# Mutations in a nanobody against a Bacteroidota acyl-CoA thioesterase

Target sequence: MLDFTTTLRVRYSEVDPSGFVYNGHYATFYEVGRTAAIKQMGLSYKEVEERGVVMPLIYQNMRFYSPAFYDDLLTIKVIIKEIPKARITFFYEIYNEAGKKINTGENALAFIDKETYRPLRAPAWFVELFQKELDKRG

Starting nanobody, numbered sequentially like the target: QVKLEESGGGLVQAGGSLRLSCAASGRTDSLVFSGWFRQTPGKERELVAAIIWSNGLTHYADSVKGRFTISRDNAKSTVYLQMNSLKPEDTAVYYCAALEAETLRYYWGPGTQVTVSS

Backbone model:
Amino acid sequence: MLDFTTTLRVRYSEVDPSGFVYNGHYATFYEVGRTAAIKQMGLSYKEVEERGVVMPLIYQNMRFYSPAFYDDLLTIKVIIKEIPKARITFFYEIYNEAGKKINTGENALAFIDKETYRPLRAPAWFVELFQKELDKRG
Amino acid sequence: QVKLEESGGGLVQAGGSLRLSCAASGRTDSLVFSGWFRQTPGKERELVAAIIWSNGLTHYADSVKGRFTISRDNAKSTVYLQMNSLKPEDTAVYYCAALEAETLRYYWGPGTQVTVSS
């Protein structure tokens, strides 16, 4: 199991006129966290695509416990429980500055050959990043 | 289960146009992407175009870029392939395909013949 954290500050464009973050923007917060997690392991989505793989979203679930507001500093925790096989599954926890868990989520991405659009198992070079990070923490 | 049915194939002169439709029924709320493949006798099915349901991004084979356009109608669970500037080498059976999210398995339509005469 690996976990990663990053932070983001809620921007004015992310809130509705009442000052609350619109629920749809939490999908973007997950993407920020997921991208940061992969990059912390030493890879970007651009590099994944350059190696001939696209990673479309399969599903996404979100639960909302408390609102977030303009200028809040949010902590996004991204959790990967299993080494990827046919898909990679991410779990998300979002905390406000008071340390309160305000949102949780789950999503999964497939591995698809960029040219043929056929499903793949997770590439060995992708799996090795997880193994190296597990070993490093171990 | 997802069931796919193509329509719009036929005979057309080189330089002409056709529009293929693919109607999806069943568990259409769990598709990752839909697309079009084509097959000529003795060859494997090859990708023509794909569209990702979650974000609308499209992909095209190099041989059809600029001539073919894939689009969708979410309300009807339908995917379209607009084929312009058709060439004799575009002659093939065209198959609608969809990748299902739970199983990561392709579902295929029965195919529709497209014939481009010179």

All structures and effects on binding described here are inferred by computation, not observed in experiments.

## F33W

The first candidate enlarges the nanobody's Phe33, which rests against target Ile112 and Tyr117 from CDR1. Predicted affinity is essentially unchanged, so the starting design remains the incumbent, the best so far. Tryptophan keeps Tyr117 and hydrogen-bonds to its backbone but loses Ile112, changes that may offset each other.

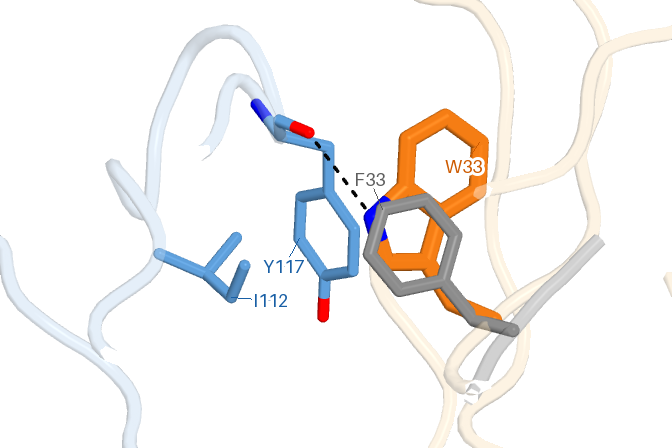
F33W beside target Ile112 and Tyr117, with the old side chain gray, the new one orange and target residues blue. These views use one predicted model apiece and draw its polar contacts as dashes; the text follows the consensus of the predictions, so the two can differ.

## Y106W

In CDR3, Tyr106 hydrogen-bonds to the backbone of target Tyr117 and lies against Arg118 and Pro119. With tryptophan here, predicted affinity falls sharply. No reliable binding arrangement emerges, perhaps because the larger ring cannot reproduce tyrosine's fit and hydrogen bond.

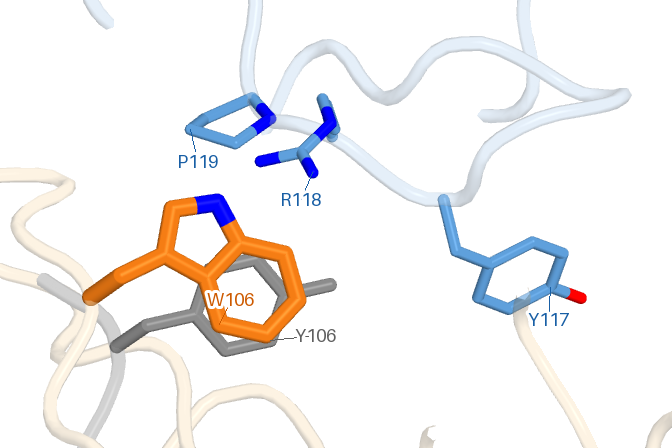
Y106W with target Tyr117, Arg118 and Pro119.

## L104R and Y106H

This candidate replaces CDR3's Leu104, which touches target Ala86, along with the hydrogen-bonding Tyr106. Predicted affinity is much lower, and the nanobody's placement is uncertain. Arginine brings charge to a nonpolar contact and histidine has a shorter reach than tyrosine; either could be responsible.

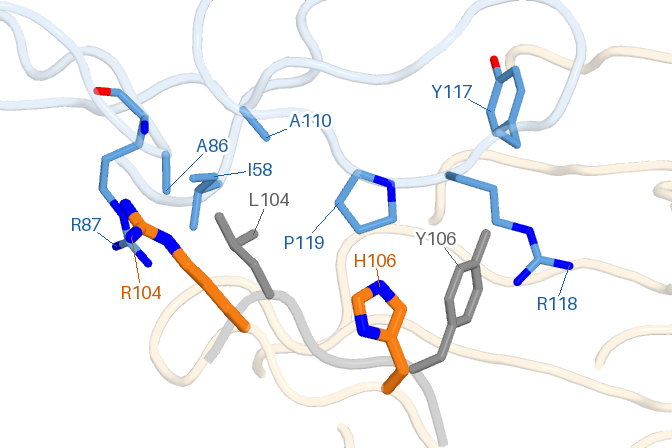
L104R and Y106H laid onto the earlier design's pose, near target Ala86, Arg87 and Tyr117 to Pro119.

## I52T and R105E

Ile52 in CDR2 contacts target Pro56, while Arg105 in CDR3 has no lasting partner on the target. Mutating both raises predicted affinity, and the candidate becomes the incumbent. Neither new residue holds a stable contact, but Leu104 gains target Ala110 as Ala101 leaves target Ile58. The charge reversal might help reposition CDR3, though the contacts leave the gain unexplained.

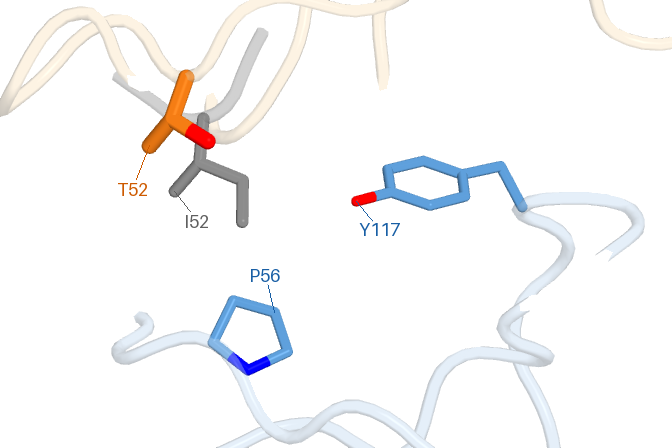
I52T near target Pro56 and Tyr117.

## F33V, A50L and L104F

Phe33 touches target Ile112 and Tyr117, Ala50 in CDR2 also meets Tyr117, and Leu104 now lies against Ile58, Ala86 and Ala110. Changing all three lowers predicted affinity greatly and leaves no dependable model of the complex. The new side chains are all hydrophobic, which suggests a problem of shape.

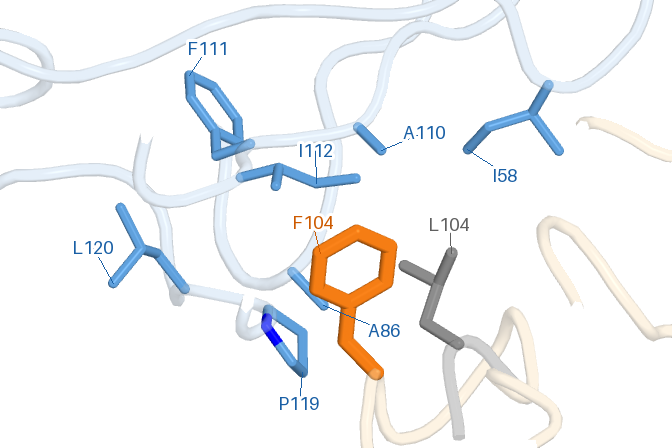
L104F among target Ile58, Ala86, Ala110 and Pro119.

## F33L

Leucine alone replaces Phe33, the neighbor of target Ile112 and Tyr117. Predicted affinity rises, and the mutation is carried forward. Leu33 retains only Tyr117, so added contact at this position is not the explanation. A smaller, flexible hydrophobic side chain may let the surrounding interface settle better.

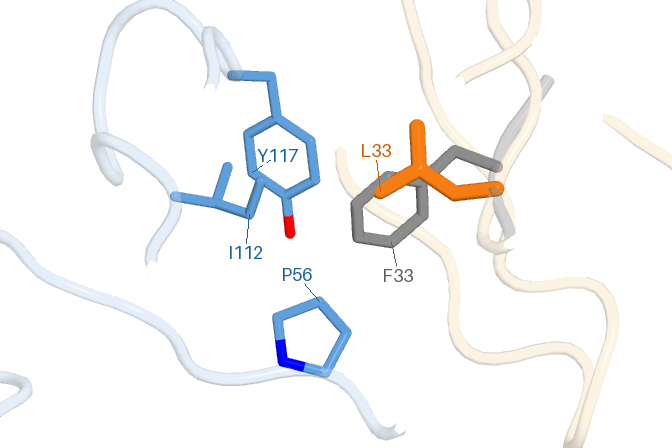
F33L with target Pro56, Ile112 and Tyr117.

## A101I, L104V and Y106L

These mutations all lie in CDR3. Ala101 makes a backbone hydrogen bond to target Arg87, Leu104 touches Ile58, Ala86, Arg87 and Ala110, and Tyr106 engages Tyr117 to Pro119. The candidate's predicted affinity is far below the incumbent's. Its binding mode is unresolved; losing the tyrosine's hydrogen bond and shortening residue 104 are both plausible causes.

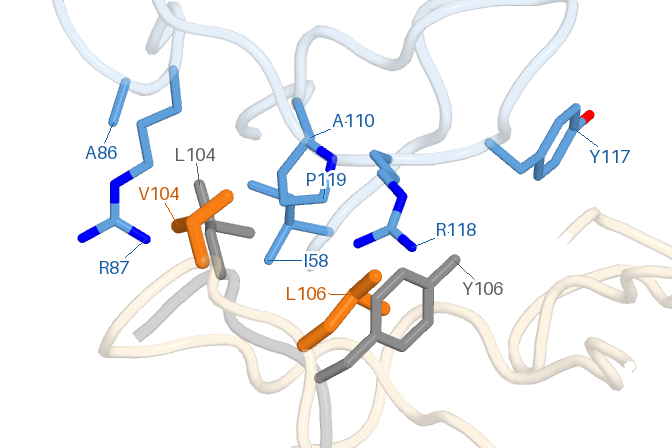
L104V and Y106L near target Ile58, Ala86, Ala110 and Tyr117 to Pro119.

## T52I, W53F and L57A

None of the nanobody's CDR2 residues Thr52, Trp53 and Leu57 touches the target consistently. With all three mutated, predicted affinity is higher, making this the new incumbent. The restored Ile52 regains target Pro56, and framework Leu47 picks up Thr116, while Phe53 and Ala57 form no persistent contacts. Nonpolar contact with the proline ring may contribute, but no mutation is tested alone.

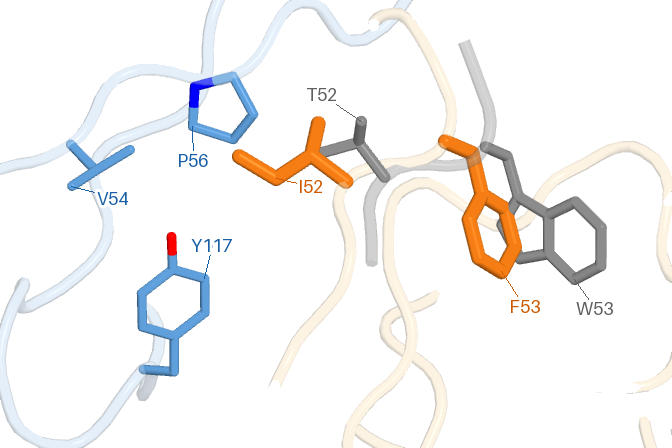
T52I and W53F near target Val54, Pro56 and Tyr117.

## L99V and A101L

In CDR3, Leu99 rests on target Pro119, and Ala101 bonds through its backbone to Arg87. Predicted affinity falls when the first is shortened and the second enlarged. Both interactions survive, and Leu101 adds target Ile58 and Tyr59. However, Val32 loses Pro56, Leu33 trades Tyr117 for Ile112, and framework Phe37 loses Arg118. The nanobody seems to shift, at a cost that outweighs its new contacts.

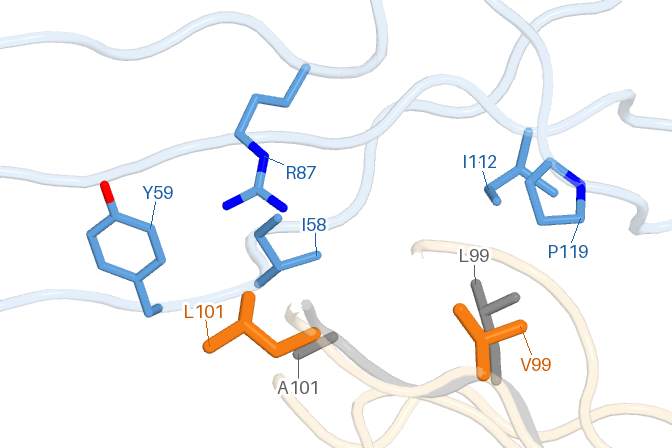
L99V and A101L with target Ile58, Tyr59, Arg87 and Pro119.

## E102T, L104R and Y106A

Here the mutations affect Glu102, whose backbone bonds to target Arg87, Leu104 on the Ile58, Ala86 and Ala110 patch, and Tyr106 along Tyr117 to Pro119. A steep fall in predicted affinity follows, with no trustworthy placement. Alanine removes both ring and hydroxyl, and arginine probably suits the nonpolar patch poorly, although the individual effects cannot be separated.

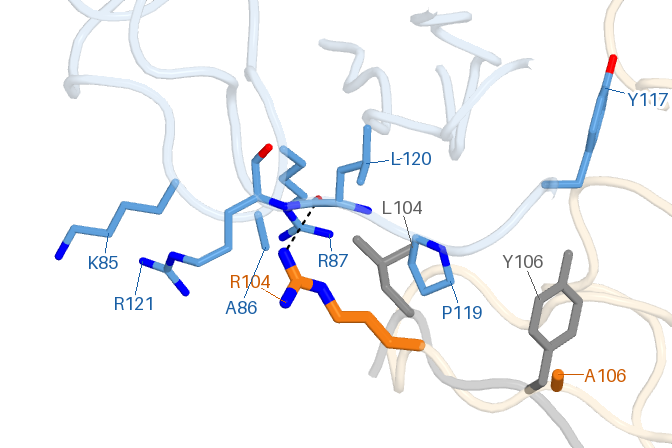
L104R and Y106A near target Ala86, Arg87, Tyr117 and Pro119.

## S54G and Y106F

The nanobody's Ser54 in CDR2 only grazes target Leu57, whereas Tyr106 hydrogen-bonds to the Tyr117 backbone. This pair of mutations gives much lower predicted affinity. Phe106 still lies along Tyr117 to Pro119 but cannot form that bond, and Val32 and Phe37 lose target Pro56 and Arg118, respectively. The missing hydroxyl is the likelier cause, though Gly54, now without a stable contact, may also loosen CDR2.

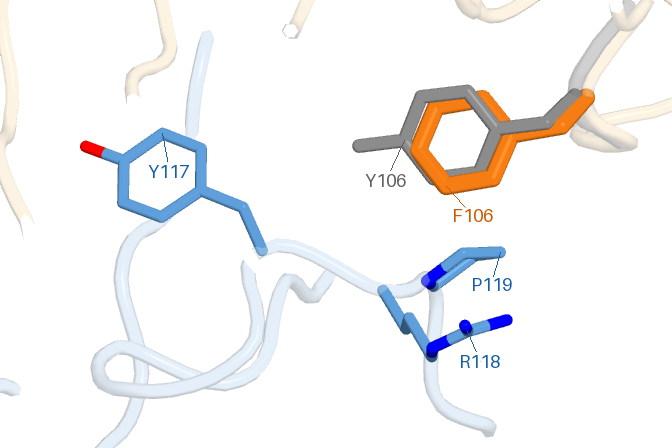
Y106F against target Tyr117, Arg118 and Pro119.

## V32N and Y106F

The same removal of Tyr106's hydrogen-bonding hydroxyl is paired with a mutation of CDR1's Val32, which contacts target Pro56 and Ile58. Predicted affinity again falls steeply, and the complex cannot be modelled with confidence. The shared mutation strengthens the case for the hydroxyl, although polar asparagine may also be a poor partner for proline and isoleucine.

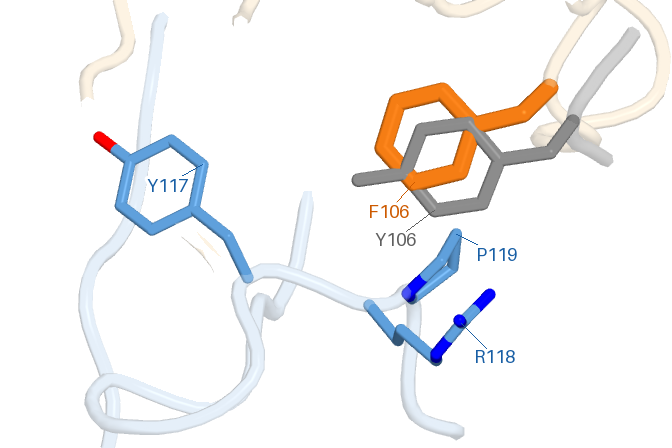
Y106F with target Tyr117, Arg118 and Pro119.

## L33F and L104V

Leu33, against target Tyr117, reverts to phenylalanine, and Leu104, against Ile58, Ala86 and Ala110, becomes valine. The result is far lower predicted affinity. Phe33 touches Ile112 instead, and Val104 only brushes its surroundings, apparently too short to fill the space. His59 in CDR2 also loses its hydrogen bond to the target's Lys114 backbone. Since the reversion undoes an earlier gain, both mutations may contribute.

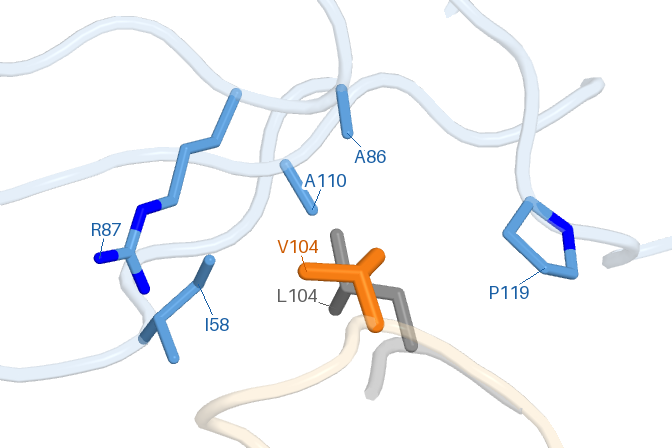
L104V among target Ile58, Ala86, Arg87, Ala110 and Pro119.

## V32A and L104F

Val32 touches target Pro56 and Ile58, and Leu104 shares Ile58 while also reaching Ala86 and Ala110. Shrinking one and enlarging the other leaves predicted affinity much lower. Ala32 keeps only Ile58, while Phe104 gives up Ile58 and reaches Pro119. Each loses a hydrophobic partner, suggesting that the original shapes fit this surface better.

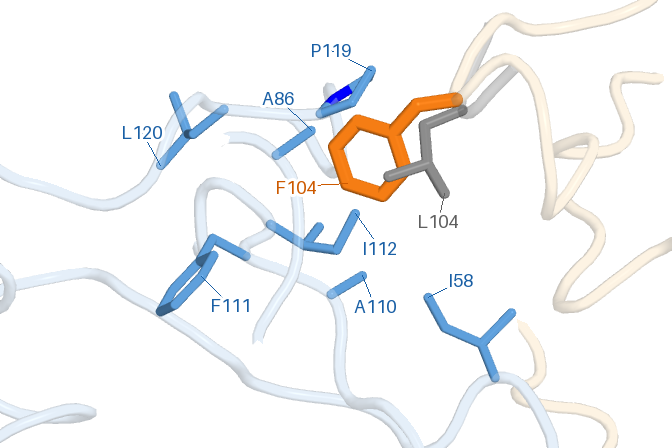
L104F with target Ile58, Ala86, Ala110 and Pro119.

## L33Y and A50Y

Leu33 and Ala50 both contact target Tyr117, and both become tyrosine. Predicted affinity falls a long way, and no convincing complex is found. Bulky tryptophan was tolerated at position 33 earlier, so crowding at position 50, or between the two new rings, is a reasonable guess.

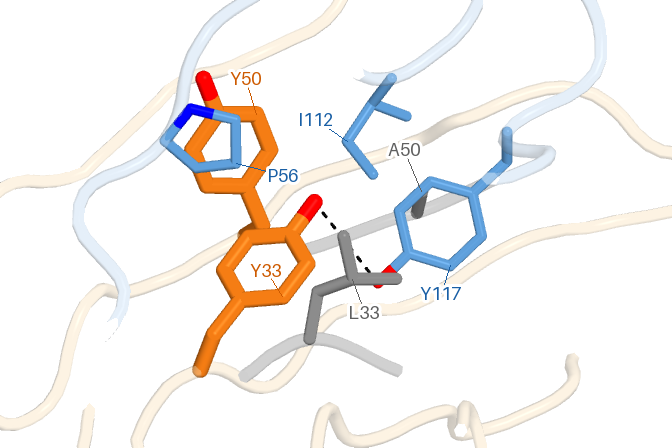
L33Y and A50Y near target Pro56, Ile112 and Tyr117.

## L104G

This mutation removes the Leu104 side chain from target Ile58, Ala86 and Ala110. On its own, it makes predicted affinity much lower. Gly104 has only a faint contact with Pro119, Glu102 loses its backbone bond to Arg87, and Val32 and Phe37 lose Pro56 and Arg118. Leucine probably both fills the patch and steadies CDR3, whereas glycine leaves a gap and a more flexible loop.

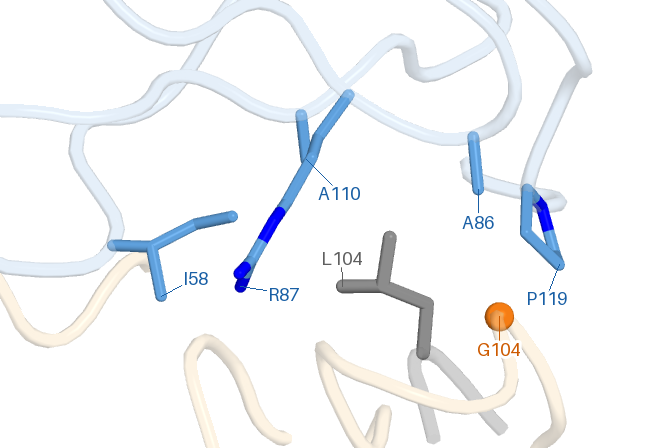
L104G with target Ile58, Ala86, Arg87, Ala110 and Pro119.

## The final design and what the target favors

The best design is the incumbent established by T52I, W53F and L57A. It differs from the start by F33L, W53F, L57A and R105E. Its predicted affinity is much higher than the starting design's, and its interface is modelled with moderate confidence.

Final sequence: QVKLEESGGGLVQAGGSLRLSCAASGRTDSLVLSGWFRQTPGKERELVAAIIFSNGATHYADSVKGRFTISRDNAKSTVYLQMNSLKPEDTAVYYCAALEAETLEYYWGPGTQVTVSS

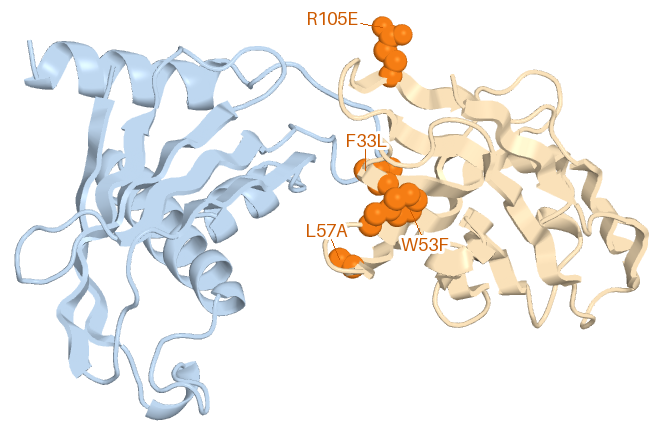
The final complex, with the target pale blue, the nanobody pale orange and side chains that differ from the start as orange spheres.

The predictions favor closely fitted hydrophobic side chains combined with hydrogen bonds to the target's backbone. Along the target loop from Lys114 to Pro119, the nanobody's Tyr106 supplies a ring and a bond to the Tyr117 backbone, and His59 bonds to the Lys114 backbone. Leu33, Leu47 and small Ala50 surround target Tyr117, framework Phe37 and Trp108 meet Arg118, and Leu99 rests on Pro119.

On the adjoining nonpolar surface, medium-sized aliphatic residues are preferred: Leu104 for target Ile58, Ala86 and Ala110, Val32 for Pro56 and Ile58, and Ile52 for Pro56. The backbones of nanobody Ala101 and Glu102 hold target Arg87.

The predictions argue most strongly against replacing Tyr106 or Leu104, since every candidate that does so has much lower predicted affinity. Larger residues at position 50 and a smaller or polar one at 32 also look unfavorable, though they appear only in combinations. Extra contacts are not enough to justify a mutation, because they can come at the expense of the fit elsewhere.